User: What is the target, and where does the binder sit on it?

Advisor: It is a CopZ zinc binding domain-containing protein from Oceanospirillales, possibly just one domain of it. The site combines short helices and loops, with exposed hydrophobic side chains among several arginines.

User: Here is the target: MTQCCKKPAPQRASIRCSACGGALQAVEARTLLHLLRAPFNQALVEQGYYFCANADCDRVYQGEDGCGYSREQLRLEVGQKSRDPKRMLCYCFDINLERVMAERAQCGESASRAFVVEQTGQGRCACEIRNPSGRCCLKEFPR

And the starting 80-residue minibinder: MSERERFLEDLAWALEQLQRRRGVTPAEAELFREEFGGNLSERDRIELEETIALFRRGELTAERAARHLRELYRRIKRQQ

Folding the sequences together gives this model.
């Protein structure tokens, strides 16, 4: 366990990733609760949490208090931090990049993407607890 | 067994365990049984199922699971 020693009270609007200096995206604590391995998910406190969007940074989450969580502390591979052609794009439906790229190569468009659009429109995804970013996965699909 | 029957069995199991471990009171268990056993949105059902699964696997303590169920209950009630 590498780091929840520091107790600063950083300002929300100016918080940058303390590992890489990059931009942070707000994420709900329930995302961390579901995706961090025990025991790291058990010490979460009432505060804002952030997802580090930098694909080259090993940090995944950072709290307002400056505590950070790295890739190995999550129970799944973080596709947003991977260069693997099989990296996950949609965690709710197990759709990886390779599948989407093959569909586009064969048909010019991705049936998997269309499926995700339909399912999210029907309220059948739970990205808030399944996607490390806590956000809809469609923005990460190739065009 | 149907997906709904499996869900209701998992819910009953989780509430019984949380009550035995004093994570929830008997009154809370009844409130949760009624609300969570009714018509949940697909998204709320998925979140509840995932929380129960983590608790069953030992990835959450009774206290942490109960706290999350209270948060989910409050969120659902605010949406009504």
């Amino acid at each position: 366990m590498t780091q929840c020693c520091k107790k600063p009270a950083p300002q929300r609007a100016s918080i940058r990733c303390s590992a890489c200096g990059g931009a942070l995206q707000a994420v709900e604590a329930r995302t961390l609760l579901h995706l961090l391995r025990a025991p790291f998910n058990q010490a979460l406190v009432e505060q804002g949490y952030y997802f580090c969007a930098n694909a080259d940074c090993d940090r995944v989450y950072q709290g307002e208090d400056g505590c950070g969580y790295s890739r190995e502390q999550l129970r799944l591979e973080v596709g947003q931090k991977s260069r693997d052609p099989k990296r996950m794009l949609c965690y709710c439906f197990d759709i990886n990049l390779e599948r989407v790229m093959a569909e586009r190569a064969q048909c010019g468009e991705s049936a998997s993407r269309a499926f995700v659009v339909e399912q999210t429109g029907q309220g059948r995804c739970a990205c808030e607890i399944r996607n490390p970013s806590g956000r809809c996965c469609l923005k990460e699909f190739p065009r | 067994m149907s997906e709904r029957e499996r869900f209701l069995e998992d819910l009953a199991w989780a509430l019984e365990q949380l009550q035995r471990r004093r994570g929830v009171t008997p009154a809370e268990a009844e409130l949760f049984r009624e609300e969570f056993g009714g018509n949940l949105s697909e998204r709320d059902r998925i979140e509840l199922e995932e929380t129960i699964a983590l608790f069953r696997r030992g990835e959450l303590t009774a206290e942490r699971a109960a706290r999350h169920l209270r948060e989910l209950y409050r969120r659902i009630k605010r949406q009504q």

How do they meet?

Advisor: The binder's third and fourth helices and their connecting loop cover target Arg30 to Gln42, Arg75, and Gln122 to Arg130. All structures and binding changes here are computed predictions, not laboratory measurements. Swapped residues always belong to the binder, and the partners they contact to the target.

User: The first candidate is Glu42→Pro/Arg43→Lys/Arg64→Trp. Glu42 rests against target Arg124, Arg43 bonds to Glu128 and the Cys125 backbone, and Arg64 meets Leu33 and the Leu44 backbone. Does this strengthen binding?

Advisor: Yes, predicted binding strengthens, making this the current lead. Pro42 only grazes the target, and Lys43 keeps both bonds. Trp64 covers target Leu33, Gln42, Ala43 and Leu44 and hydrogen-bonds to the Gln42 backbone. That broader coverage may help, though no swap is isolated.

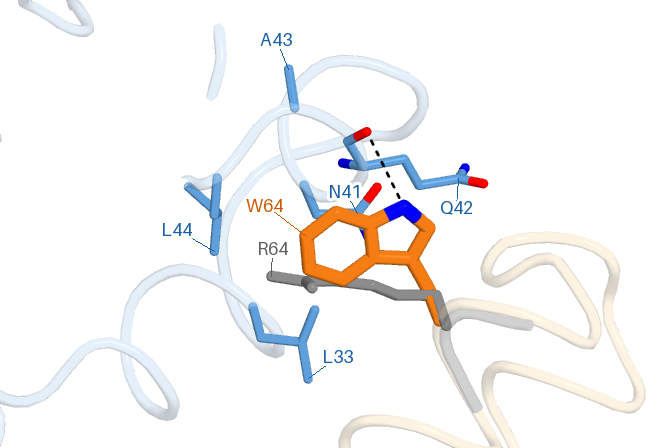
Arg64→Trp beside target Leu33 and Asn41 to Leu44, with the old side chain gray, the new one orange and target residues blue. Dashes in these pictures mark polar contacts in a single prediction; a bond that most other predictions lack is treated as absent in the text.

User: Lys43 holds those two bonds, Leu54 lies against target His34, and Glu59 links to target Asn41 and Arg75. After Lys43→Arg/Leu54→Lys/Glu59→Asp, how well does it bind?

Advisor: Probably far less well, so the lead stands. The partners persist, and Arg43 and Lys54 add hydrogen bonds to Gly123 and His34, but binder Ile46 loses Ala126 and Trp64 loses its hydrogen bond. Lysine may be unwelcome so near the target's arginines.

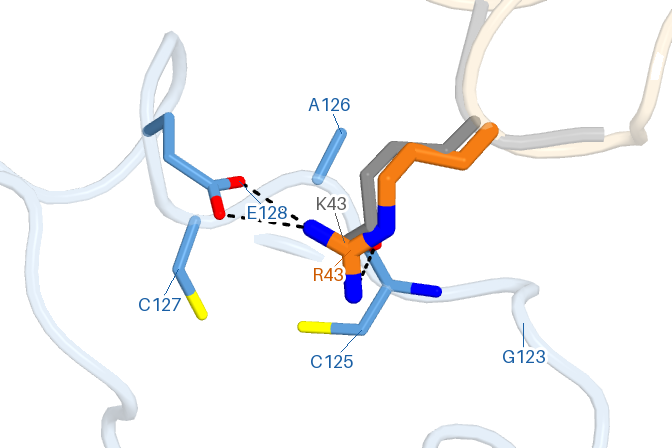
Lys43→Arg beside target Gly123, Cys125 and Glu128.

User: Glu50 touches target Ile129 and pairs with Arg130, while Trp64 spans the Leu33 patch. Is Glu50→Ile/Trp64→Gln neutral for binding?

Advisor: No, it is predicted to be beneficial, and both swaps join the current lead. Ile50 nestles against Ile129 and Arg130. Gln64 touches Leu33 and Gln42 and hydrogen-bonds to the Asn41 backbone, while binder Glu59 gains a bond to the Ala38 backbone. Hydrophobic contact may serve position 50 better than an exposed salt bridge.

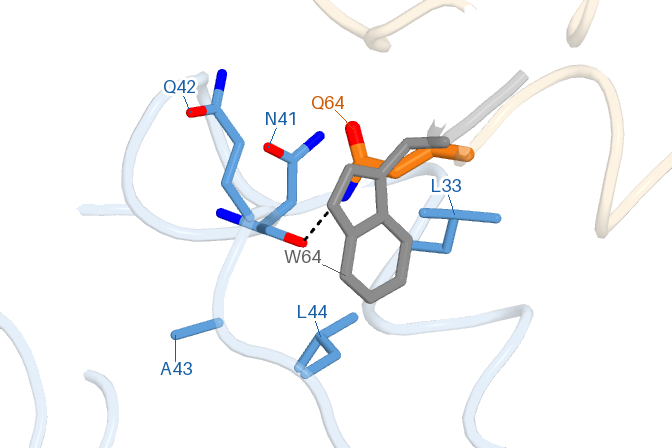
Trp64→Gln beside target Leu33, Asn41 and Gln42.

User: Gln19 has no lasting target contact, and His68 sits against Arg30, Leu33 and His34. Does Gln19→Leu/His68→Leu strengthen binding?

Advisor: No, predicted binding stays about the same, and neither swap is kept. Leu19 makes no steady contact, and Leu68 meets the same three partners, suggesting that shape matters more here than histidine's polarity.

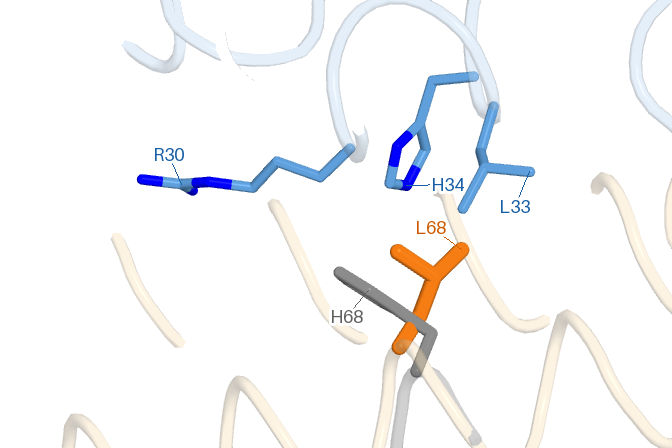
His68→Leu beside target Arg30, Leu33 and His34.

User: Ile50 contacts target Ile129 and Arg130, Leu54 contacts His34 and Arg75, and Gln64 reaches Leu33, Asn41 and Gln42. How does it bind after Ile50→Asp/Leu54→Glu/Gln64→Ser?

Advisor: Probably much less well, and the prediction cannot place the binder reliably. Charging two hydrophobic contacts while shortening a third side chain plausibly removes too much packing.

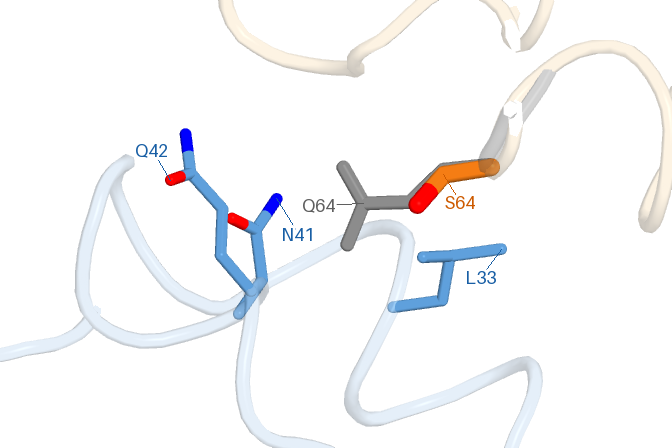
Gln64→Ser, overlaid on the lead's pose, beside target Leu33, Asn41 and Gln42.

User: Val24 and Ala27 lie off the interface, while His68 has its three partners. Is Val24→Ile/Ala27→Glu/His68→Thr neutral?

Advisor: No, it is predicted to be very detrimental. Thr68 merely brushes Leu33 and His34, and binder Lys43 loses its Cys125 bond. Threonine may be too short, though the other swaps could disturb the binder's fold.

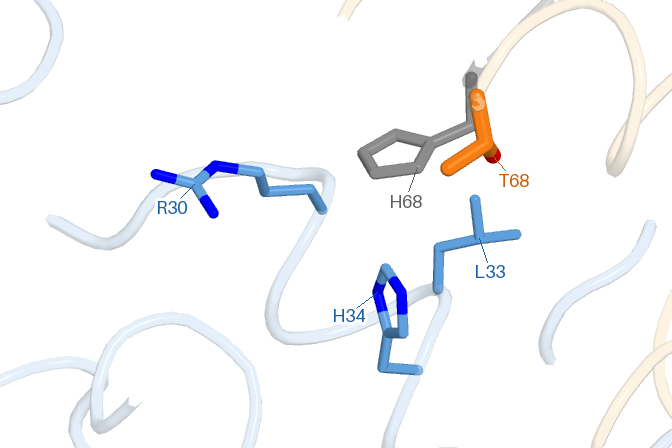
His68→Thr beside target Arg30, Leu33 and His34.

User: Ile50 leans on target Ile129 and Arg130, and Glu59 hydrogen-bonds to Ala38 and Asn41. Does Ile50→Met/Glu59→Arg strengthen binding?

Advisor: No, predicted binding gets much weaker, with no dependable docking. Methionine stays hydrophobic, so the likelier cause is Arg59, which would bring positive charge near target Arg37 and Arg75.

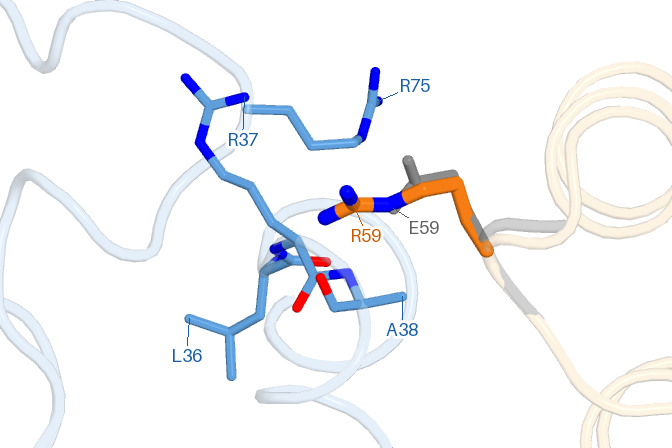
Glu59→Arg, overlaid on the lead's pose, beside target Arg37, Ala38 and Arg75.

User: Pro42 skims target Gln122 to Arg124, Lys43 bonds to Gly123, Cys125 and Glu128, and Leu54 meets His34 and Arg75. How does Pro42→Asn/Lys43→Trp/Leu54→His fare?

Advisor: It probably binds far less well, and no clear arrangement emerges. Tryptophan cannot form the Glu128 salt bridge, and histidine makes position 54 more polar. Either could contribute.

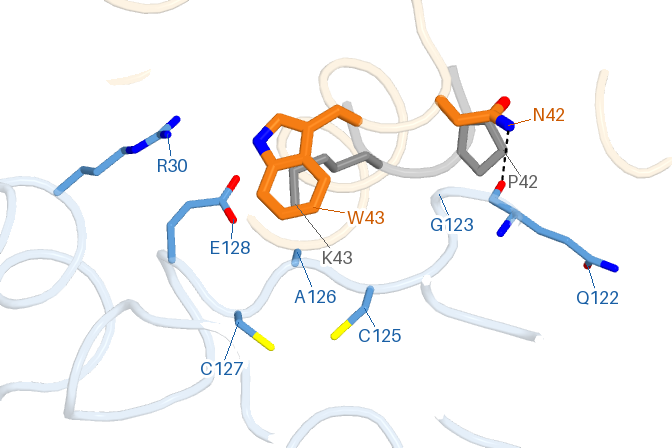
Lys43→Trp/Pro42→Asn beside target Gly123, Cys125 and Glu128.

User: Arg45 has no steady partner, and Ile50 covers target Ile129 and Arg130. Is Arg45→Glu/Ile50→Glu neutral?

Advisor: No, the prediction is detrimental. Glu50 restores the Arg130 salt bridge and still touches Ile129, but binder Glu59 loses Ala38 and Gln64 loses Leu33. This supports isoleucine at 50, although Glu45, without target contacts itself, could share the blame.

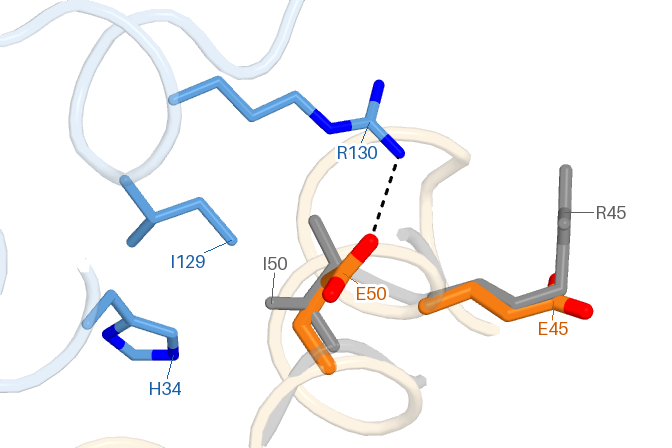
Ile50→Glu/Arg45→Glu with target His34, Ile129 and Arg130.

User: Glu59 bonds to target Ala38 and Asn41, and Gln64 to the Asn41 backbone beside Leu33. Does Glu59→Ser/Gln64→Phe strengthen binding?

Advisor: No, it is expected to weaken sharply, and the binder's placement becomes uncertain. Serine lacks glutamate's reach and charge, and phenylalanine has no side-chain hydrogen-bond donor. Bulk alone seems an unlikely cause, since tryptophan fits at 64 in an earlier lead.

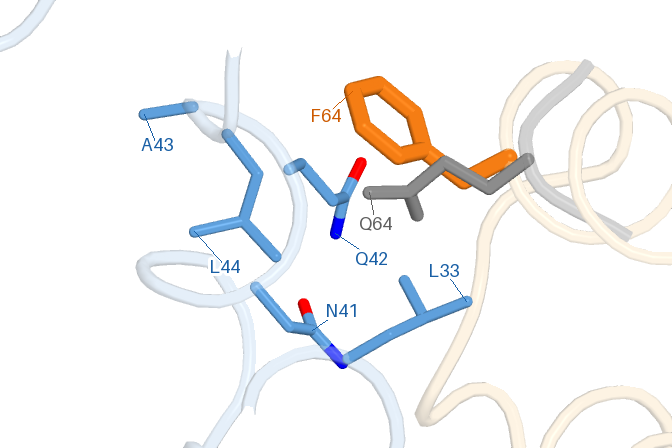
Gln64→Phe beside target Leu33, Asn41 and Gln42.

User: Gly58 lightly touches target Ala38, next to Glu59 and its two hydrogen bonds. After Gly58→Ser/Glu59→Arg, how well does it bind?

Advisor: Probably far less well, without a trustworthy complex. Charge reversal at 59 is again suspect, and serine may also strain a turn suited to glycine.

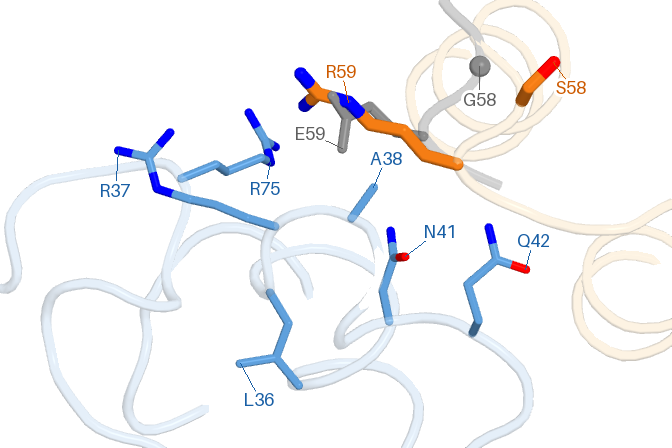
Glu59→Arg/Gly58→Ser beside target Arg37, Ala38, Asn41 and Arg75.

User: Ile46 rests on target Arg124 and Ala126, and His68 on Arg30, Leu33 and His34. Is Ile46→Val/His68→Tyr neutral?

Advisor: No, it is modelled as detrimental. The shorter Val46 only just reaches Gly123 and Ala126, and Tyr68 keeps Leu33 and His34 but loses Arg30. Both positions seem to fit less snugly.

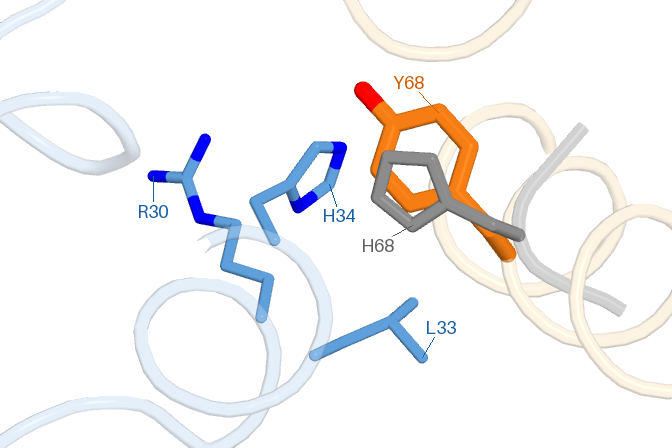
His68→Tyr beside target Arg30, Leu33 and His34.

User: Ile46 meets target Arg124 and Ala126, Glu59 holds Ala38 and Asn41, and the binder's Arg75 sits near the like-charged target Arg30. Does Ile46→Val/Glu59→Arg/Arg75→Ile strengthen binding?

Advisor: No, computed binding is much weaker, with no settled position for the binder. Any relief of repulsion at 75 is apparently outweighed, and the other two swaps both appear in earlier weaker candidates.

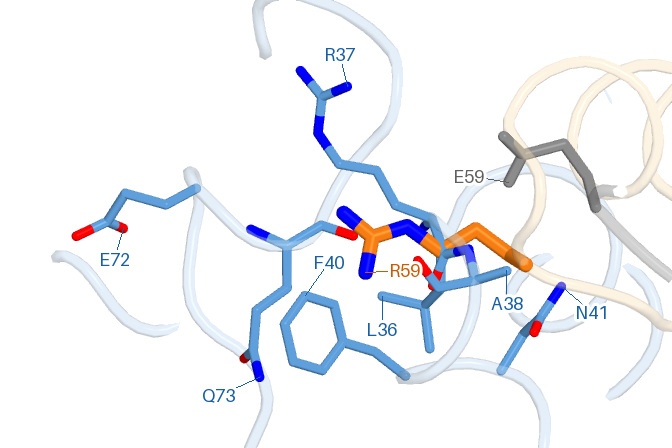
Glu59→Arg, overlaid on the lead's pose, beside target Arg37, Ala38 and Asn41.

User: His68 touches target Arg30, Leu33 and His34, with binder Arg75 also near Arg30. How does it bind after His68→Leu/Arg75→Gln?

Advisor: Probably much less well. Leu68 keeps all three partners, Gln75 grazes Arg30, and binder Lys43 loses its Cys125 bond. Since Leu68 is tolerated earlier, suspicion falls on Gln75, but the contacts do not explain why removing a like charge would hurt.

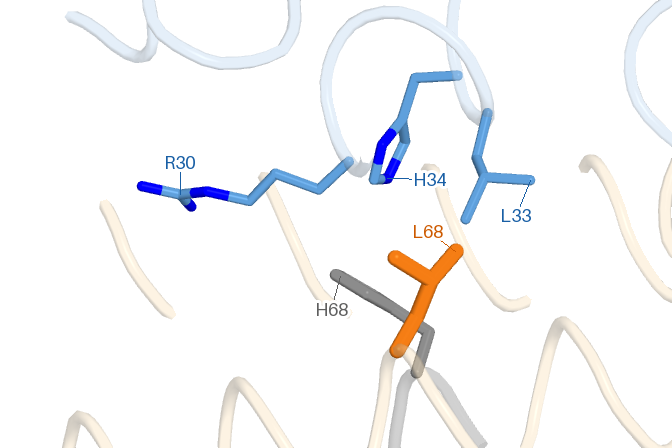
His68→Leu beside target Arg30, Leu33 and His34.

User: Gly58 brushes target Ala38, and Glu59 bonds to Ala38 and Asn41. Is Gly58→Pro/Glu59→Asp neutral?

Advisor: No, it is predicted to be strongly detrimental, and the binder shifts. Pro58 skims Ala38 and Gln42, while Asp59 keeps only the backbone bond to Asn41. Proline may distort the loop, and aspartate may be too short to reach Ala38.

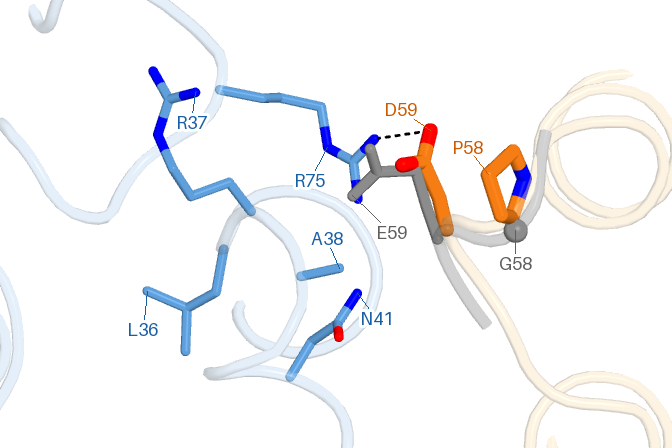
Glu59→Asp/Gly58→Pro beside target Ala38, Asn41 and Arg75.

User: Glu47 pairs with target Arg30 and touches Ile129, and Leu60 lies against Leu33. Does Glu47→Gly/Leu60→Asn strengthen binding?

Advisor: No, predicted binding falls steeply, leaving no credible docking. The swaps remove a salt bridge and a hydrophobic side chain together, and glycine may also loosen the helix.

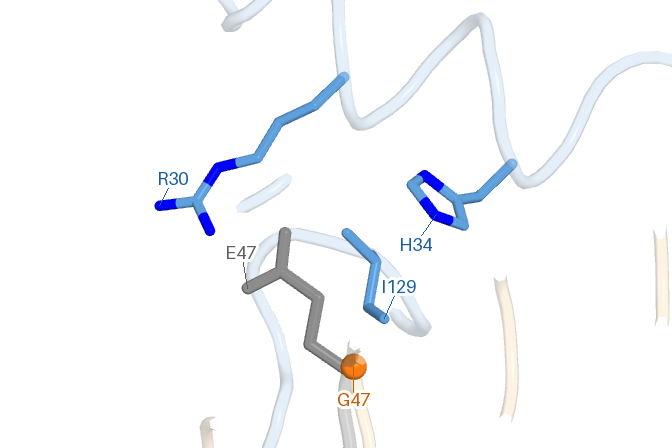
Glu47→Gly, overlaid on the lead's pose, beside target Arg30, His34 and Ile129.

User: Thr51 hydrogen-bonds to target His34, and binder Arg75 neighbours target Arg30. After Thr51→Glu/Arg75→Trp, how well does it bind?

Advisor: Probably far less well, and the complex is poorly defined. Glutamate may crowd His34 where the small threonine fits, though losing the binder's Arg75 could matter too.

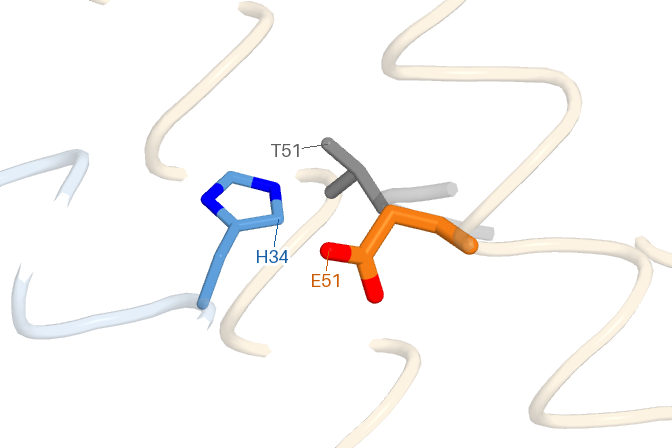
Thr51→Glu beside target His34.

User: Pro42 skims target Gln122 to Arg124, Lys43 bonds to Gly123, Cys125 and Glu128, and Ile76 has no steady partner. Is Pro42→Asp/Lys43→Arg/Ile76→Glu neutral?

Advisor: Yes, it is predicted to be neutral, so the lead stays. Asp42 gains a salt bridge to Arg124, Arg43 keeps Gly123 and Glu128 but loses Cys125, and Glu76 remains off the interface. Either positive residue seems acceptable at 43, pointing to Leu54→Lys or Glu59→Asp in the second candidate's decline.

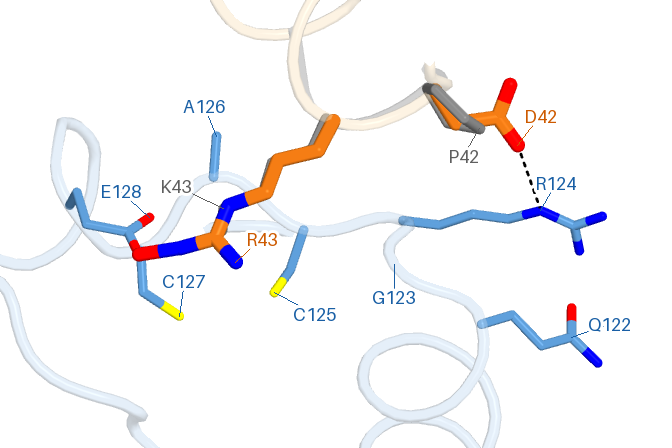
Lys43→Arg/Pro42→Asp beside target Gly123, Arg124, Cys125 and Glu128.

User: Glu47 meets target Arg30 and Ile129, and Glu59 meets Ala38 and Asn41. Does Glu47→Ala/Glu59→Thr strengthen binding?

Advisor: No, modelled binding gets much weaker, and the binder finds no reliable seat. Two negative charges vanish opposite an arginine-rich surface, which plausibly costs both attraction and specific bonds.

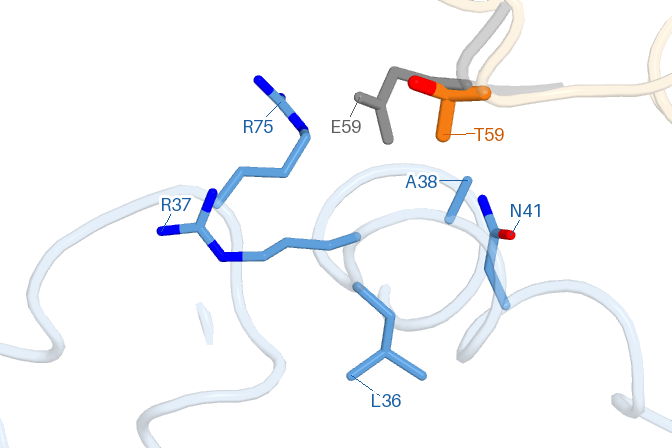
Glu59→Thr, overlaid on the lead's pose, beside target Ala38, Asn41 and Arg75.

User: Which design comes out best?

Advisor: The third candidate, with a confidently modelled interface and better predicted binding than the start. It carries Glu42→Pro/Arg43→Lys/Glu50→Ile/Arg64→Gln: MSERERFLEDLAWALEQLQRRRGVTPAEAELFREEFGGNLSPKDRIELEITIALFRRGELTAEQAARHLRELYRRIKRQQ

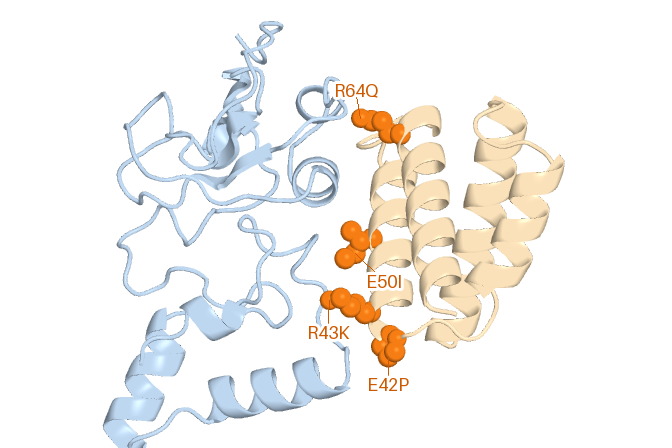
The final complex, target pale blue and binder pale orange, with side chains that differ from the start as orange spheres.

User: What does this target want from a binder?

Advisor: The predictions favor hydrophobic side chains along the binder's third helix and loop: Ile46 against target Arg124 and Ala126, Ile50 against Ile129 and Arg130, Leu54 against His34, and Leu60 against Leu33. Position 68 suits histidine or leucine, and 64 suits a side chain that both covers Leu33 and donates a hydrogen bond to the nearby backbone.

Around these, they favor a positive residue at 43 for target Glu128, Glu47 for Arg30, a small Thr51 for His34, and Gly58 followed by Glu59 for Ala38 and Asn41. Position 42 appears more forgiving.

They disfavor shortening the packing residues, making 54 polar, or charging 50. Every candidate that replaces Glu59 or the binder's Arg75 is predicted to bind far more weakly. Because all swaps come in groups, each single-position preference remains an inference.